Reading the interface between a nanobody and a DUF1330 protein

Target, a DUF1330 domain-containing protein from an unclassified Methylobacterium: MSVYVLIDLDVHDPEVFAEYVAKVGPLIIQYGGKVVATDPEPELYEGDWAPSLVVVLEFETRAAVRAFYDAPEYQPIRAIRINSATSNGLIAVGR

Starting nanobody: QVQLQESGGGLVQAGGSLRLSCAASGNTDNLDVMGWYRQAPGKEREFVAAIIGDRLPLYADSVKGRFTISRDNAKNTVYLQMNSLKPEDTAVYYCASMWNGYWGQGTQVTVSS

Backbone model:
Amino acid sequence: MSVYVLIDLDVHDPEVFAEYVAKVGPLIIQYGGKVVATDPEPELYEGDWAPSLVVVLEFETRAAVRAFYDAPEYQPIRAIRINSATSNGLIAVGR
Amino acid sequence: QVQLQESGGGLVQAGGSLRLSCAASGNTDNLDVMGWYRQAPGKEREFVAAIIGDRLPLYADSVKGRFTISRDNAKNTVYLQMNSLKPEDTAVYYCASMWNGYWGQGTQVTVSS
Repeated sequence: MSVYVLIDLDVHDPEVFAEYVAKVGPLIIQYGGKVVATDPEPELYEGDWAPSLVVVLEFETRAAVRAFYDAPEYQPIRAIRINSATSNGLIAVGR
Repeated sequence: QVQLQESGGGLVQAGGSLRLSCAASGNTDNLDVMGWYRQAPGKEREFVAAIIGDRLPLYADSVKGRFTISRDNAKNTVYLQMNSLKPEDTAVYYCASMWNGYWGQGTQVTVSS
């Protein structure tokens, strides 16, 4: 079964954000995750959600998502994201 | 699991242009964010440009308006068009597959004054 993490980001410091991407990618893999979509121009079909950069991750379980998000080694990397982009949503969905 | 090969470096006079290429091979399932970094002698590696998908380029302030990143998904190749080159652009340029954390071996760019 799969759990998907949806992240909607508004990037305002490209140089710092690039550092985040380069550091977080290997850590996602280490915690059993996979980046399955990276879309800087998501297509809106209905509603008034105005997403900017949408990233979709896939994990096997919610426990794996929590292990990644709460990992001590993720916290300084997470700070890089927070300093370079605004998260307009970060949710885990699925079983 | 992905192999990255840079090419197109060389010696050029200030004000000149070069086009770097980065060909990806092997497992190319996740090349959603590709980028270029550079490292001058005695300095740390620094960000130059990245492209998210084939639509959103990101640039370091030092290269905006002079450099253009692009990609050809059919060839799994990322390009860096470098115009109005300055001696300060002299460095080894590295291609990166940023979600994967893989790097190429680098190509030398030397800009003479």

The site spans a helical stretch of the target (P14 to I29), neighboring strands (including V35, T38 and L53) and a loop (P40, E41). Numbering is sequential along each chain, with no antibody scheme applied. All structures and binding outcomes here are computed predictions, not measurements. Each design alters the current lead, initially the starting nanobody.

1. In CDR2, I52 rests against target P40 and L53, and L56 against P40; CDR3's G101 grazes target P26. Does predicted binding survive I52L + L56Y + G101L intact? Result: No, it weakens. L101 reaches P26 and Y56 retains P40, but L52 loses P40 and binder V33 leaves target V21. Leucine's different branching may fit poorly at 52.

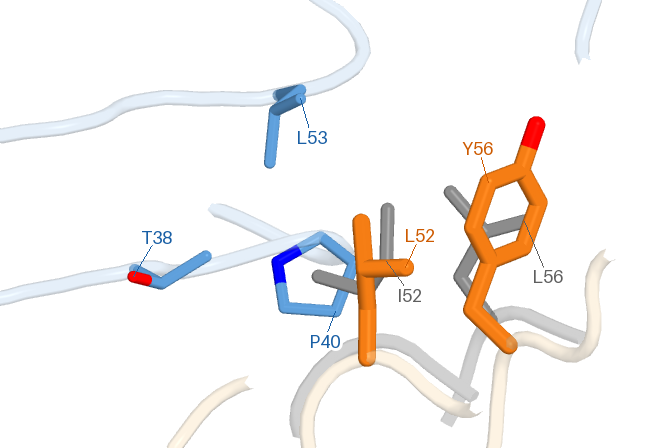
I52L + L56Y near target T38, P40 and L53, with old side chains gray, new ones orange and target residues blue. Throughout, dashed lines are the polar contacts of just the one model drawn; the text follows the consensus of the predictions, so the two can differ.

2. Binder L31 and G53 have no stable contacts, while CDR3's W99 touches target V21, V24, V35 and V55 and hydrogen-bonds to T38. Would L31I + G53R + W99L be an upgrade? Result: Yes, a predicted upgrade, and the new lead. I31 stays uninvolved, and L99 keeps only V21 and V35. R53 hydrogen-bonds to the target's T38 backbone and lies against P40, plausibly helping, though its contribution is not isolated.

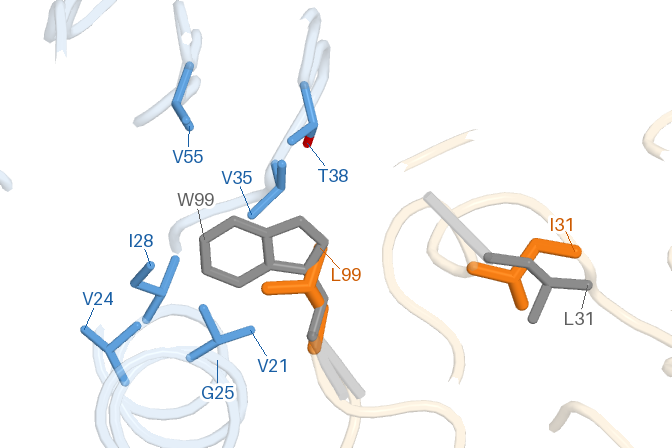
W99L + L31I, with target V21, V24, V35 and T38.

3. Binder I52 now touches target T38, P40 and L53, R55 forms a salt bridge with target E41, and N100 brushes target P26 and I29. What would I52R + R55Q + N100I do? Result: Predicted binding weakens sharply, and no reliable pose emerges. Putting a charge on a largely nonpolar patch while removing a salt bridge could explain it.

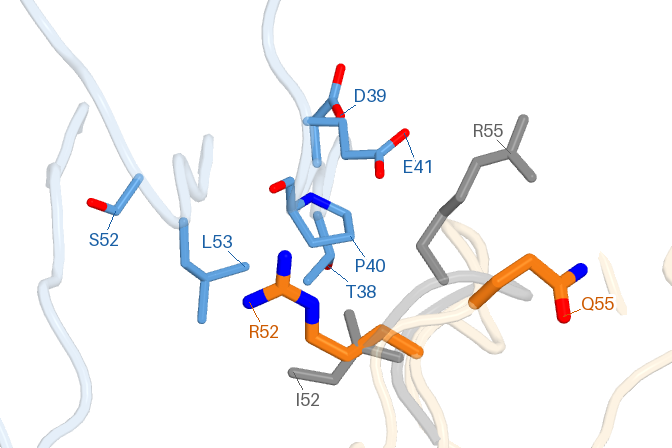
I52R + R55Q overlaid on the lead's pose, near target T38, P40, E41 and L53.

4. CDR1's D32 hydrogen-bonds to target T38, CDR3's M98 lies on target A18 and A22, and N100 is peripheral. Should we expect D32Q + M98Y + N100M to leave binding intact? Result: No, the prediction is far worse, with the nanobody's placement uncertain. Glutamine may be too long for the T38 bond, or tyrosine too bulky against the helix.

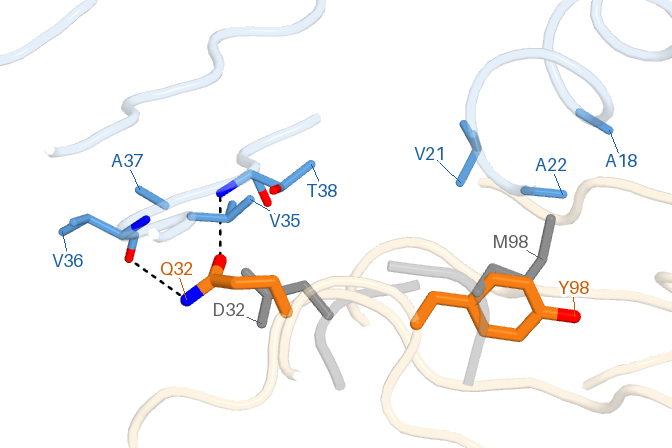
D32Q + M98Y beside target A18, A22 and T38.

5. Binder D32 bonds to target T38, and R55 pairs with target E41 while touching P40. Does predicted binding withstand D32N + R55Y? Result: No, it falls steeply. Both new residues still touch these partners, but the hydrogen bond and salt bridge vanish, and binder L58 loses target A18. Contact alone apparently cannot replace the polar interactions.

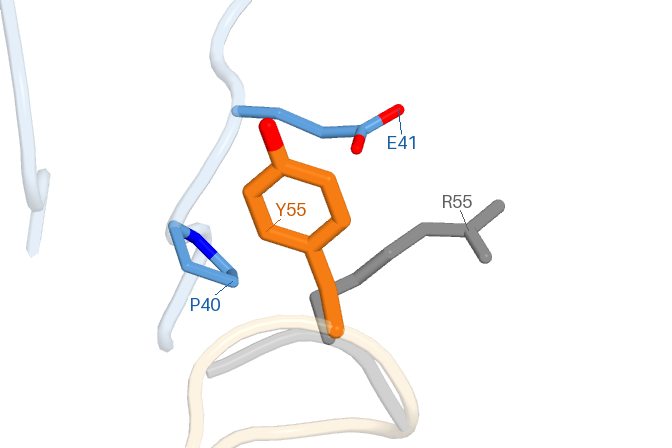
R55Y beside target P40 and E41.

6. Binder R55 and L56 both lean on target P40, with R55 also bridging to E41. Would swapping in R55T + L56V be an upgrade? Result: No, a predicted downgrade. V56 holds P40, but T55 hardly reaches the loop, and binder D32 loses its hydrogen bond to target T38. Short, neutral threonine seems a poor partner for E41.

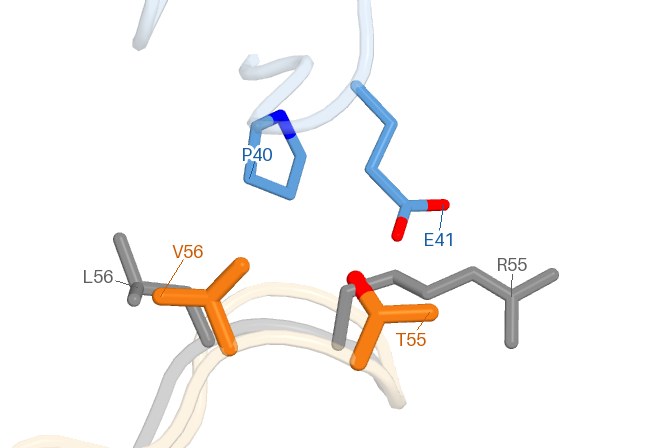
R55T + L56V beside target P40 and E41.

7. Binder I52 sits on target T38, P40 and L53, while Y59 skims target P14 and E15. Suppose I52L + Y59E were introduced: what would happen? Result: Binding is predicted to weaken greatly. Leucine again misses P40, and E59 lies at the fringe of E15, where like charges might repel.

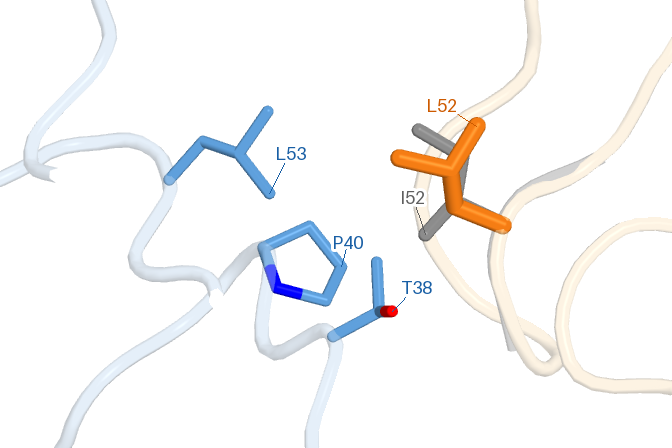
I52L among target T38, P40 and L53.

8. CDR1's M34 has no lasting target contact, and CDR3's N100 only brushes target P26 and I29. Should M34I + N100D leave binding intact or change it? Result: Predicted binding changes for the better, and this design takes the lead. I34 and D100 remain as marginal as their predecessors, so the contacts do not explain the gain.

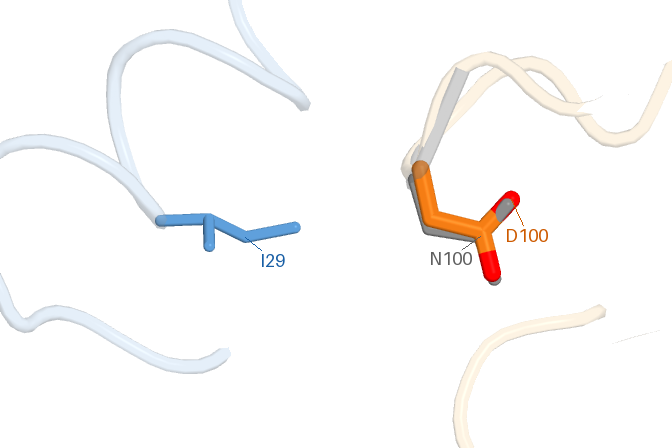
N100D near target I29.

9. Binder R55 pairs with target E41, and L99 covers target V21 and V35. Does predicted binding come through R55T + L99S intact? Result: No, it drops sharply. The salt bridge goes, S99 loses V21, and binder D32 stops bonding to target T38. New hydrogen bonds from binder N30 and Y37 to the target backbone apparently cannot compensate.

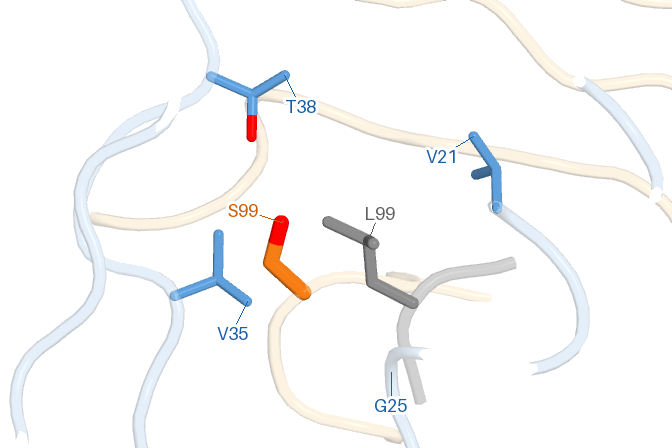
L99S with target V21, G25, V35 and T38.

10. In CDR2, L56 touches only target P40, and Y59 skims target P14 and E15. Would L56M + Y59V be an upgrade? Result: Yes, the prediction improves, making this the current lead. V59 stays peripheral, but M56 reaches target V11 and L53 as well as P40, and binder L58 gains target F17. Flexible methionine probably fills this nonpolar patch more fully.

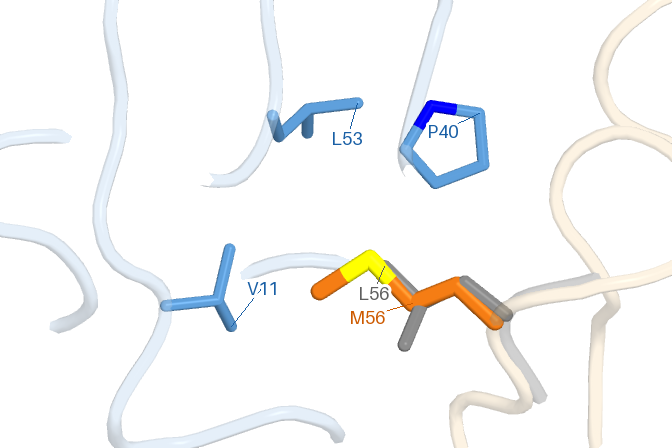
L56M among target V11, P40 and L53.

11. Binder L58 rests on target P14, F17 and A18, and L99 on target V21 and V35. What would L58I + L99M do? Result: Predicted binding deteriorates badly. I58 loses F17, M99 loses V21, and binder M56 and A60 lose target L53 and E15, respectively. Side-chain shape seems to matter even when hydrophobicity is preserved.

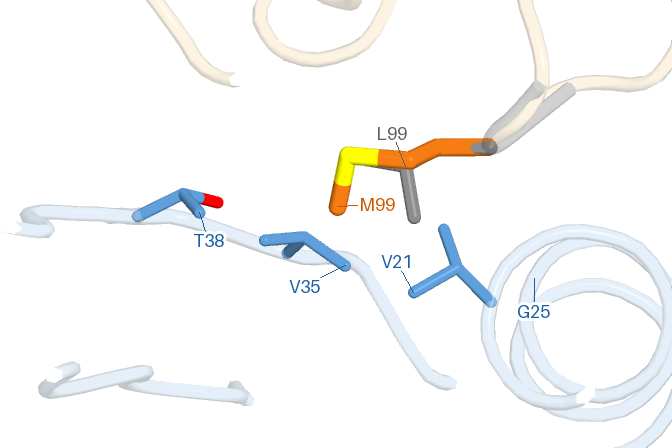
L99M with target V21, G25, V35 and T38.

12. CDR1's N30 grazes target I29 and V35, while R53 bonds to the target's T38 backbone. Should we expect N30K + R53S to shift binding? Result: Yes, for the worse in the prediction. S53 touches target P40 but lacks the backbone bond, and K30 approaches the like-charged target K34. Either could be costly.

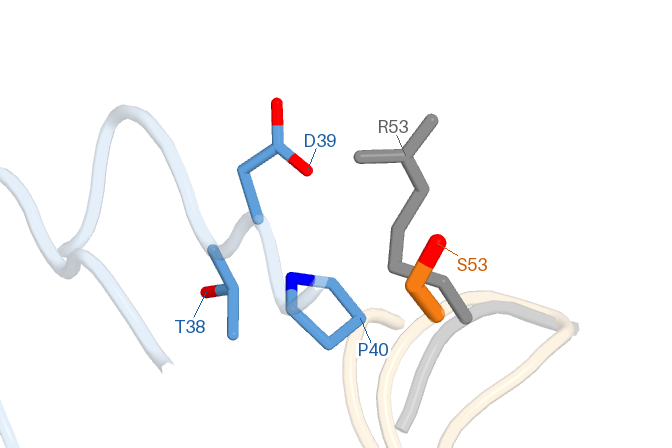
R53S beside target T38, D39 and P40.

13. Binder M56 touches target V11, P40 and L53; M98 touches A18 and A22; L99 touches V21 and V35. Does predicted binding survive M56L + M98R + L99W? Result: No, it weakens greatly. W99 adds target V24, G25 and a T38 hydrogen bond, but L56 keeps only P40, and R98 trades A18 for V21. Arginine may suit this nonpolar helix face poorly.

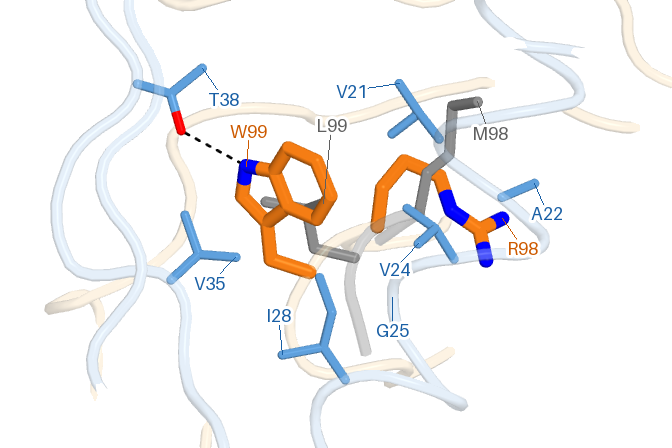
L99W + M98R with target V21, A22, V24, V35 and T38.

14. Binder I52 meets target T38, P40 and L53, and L58 meets P14, F17 and A18. Would I52T + L58F be an upgrade? Result: No, a large predicted downgrade. F58 adds target V21, but the pose moves, T52 abandons all its former partners, and binder R53 loses T38 and P40. The smaller, polar threonine may leave CDR2 poorly anchored.

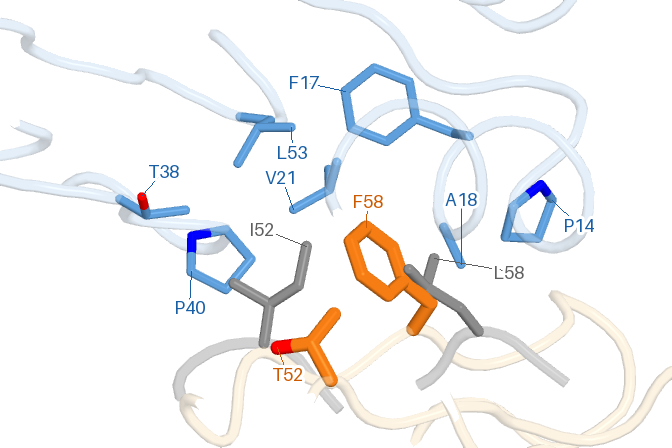
L58F + I52T with target P14, F17, V21, P40 and L53.

15. Binder I52 lies against target T38, P40 and L53, and L99 against V21 and V35. What would follow from I52P + L99I? Result: Predicted binding is far weaker, without a trustworthy pose. Proline could distort CDR2, and isoleucine's branch near the backbone may fit badly at 99.

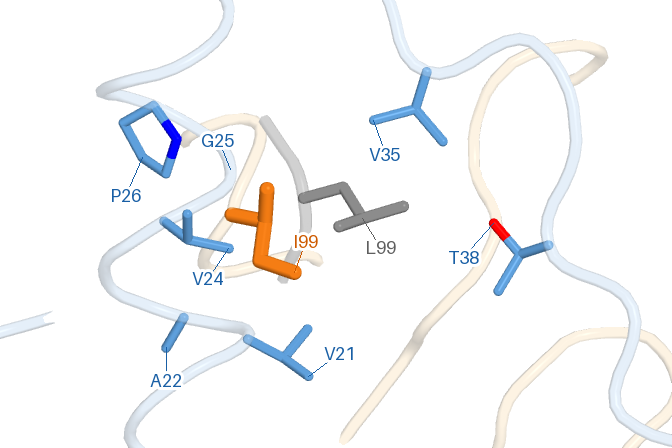
L99I overlaid on the lead's pose, near target V21, V35 and T38.

16. CDR1's V33 touches target V21, and R53 bonds to the target's T38 backbone. Should V33F + R53Y leave binding intact or change it? Result: Predicted binding becomes much worse. F33 gains T38 while binder I52 loses it, suggesting crowding. Y53 keeps target P40 but, like serine, misses the backbone bond.

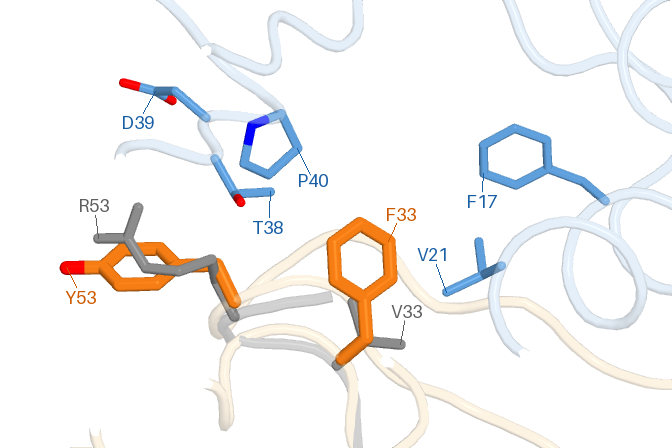
V33F + R53Y with target V21, T38 and P40.

17. Binder N30 grazes target I29 and V35, and R55 forms its salt bridge with target E41. Does predicted binding hold up under N30F + R55H? Result: No, it weakens. F30 scarcely meets V35, and H55 still touches P40 and hydrogen-bonds to E41. Mostly neutral histidine probably cannot match arginine's charge pairing.

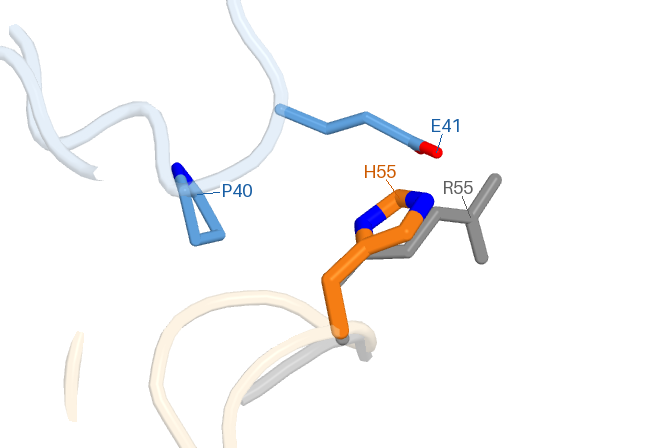
R55H beside target P40 and E41.

The best design is number 10, carrying L31I + M34I + G53R + L56M + Y59V + W99L + N100D. Its modelled interface is confident, and its predicted binding is far better than the starting nanobody's.

Final sequence: QVQLQESGGGLVQAGGSLRLSCAASGNTDNIDVIGWYRQAPGKEREFVAAIIRDRMPLVADSVKGRFTISRDNAKNTVYLQMNSLKPEDTAVYYCASMLDGYWGQGTQVTVSS

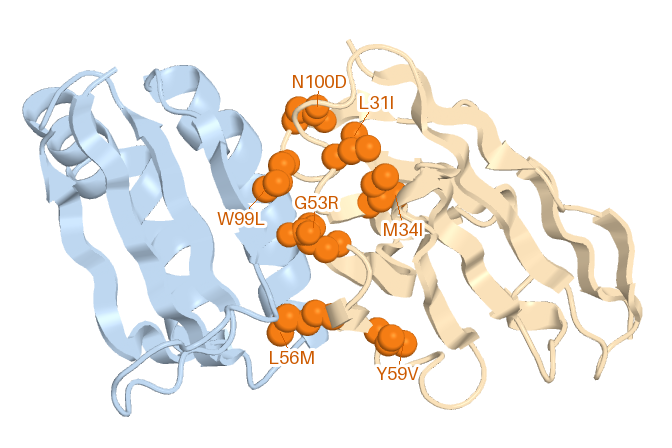
The final complex, with the target pale blue, the binder pale orange and side chains that differ from the start as orange spheres.

What does this target want? Every design combined changes, so single-position preferences are inferences. The predictions favor well-fitted nonpolar side chains: binder I52 and M56 around target P40 and L53, L58 on target P14, F17 and A18, M98 on A18 and A22, and V33 and L99 at V21. Framework F47, A60 and D61 meet the helix around target E15.

They also favor specific polar partners: binder D32 hydrogen-bonding to target T38, R53 reaching that residue's backbone, and positively charged R55 pairing with target E41. Every design that replaced I52, D32, R53 or R55 fared worse in the predictions.

The predictions argue against removing those polar partners, adding bulk at binder 33 or 98, and placing like charges near target E15 or K34. Even conservative swaps at binder 52, 58 and 99 deserve caution, since fit appears to matter as much as hydrophobicity.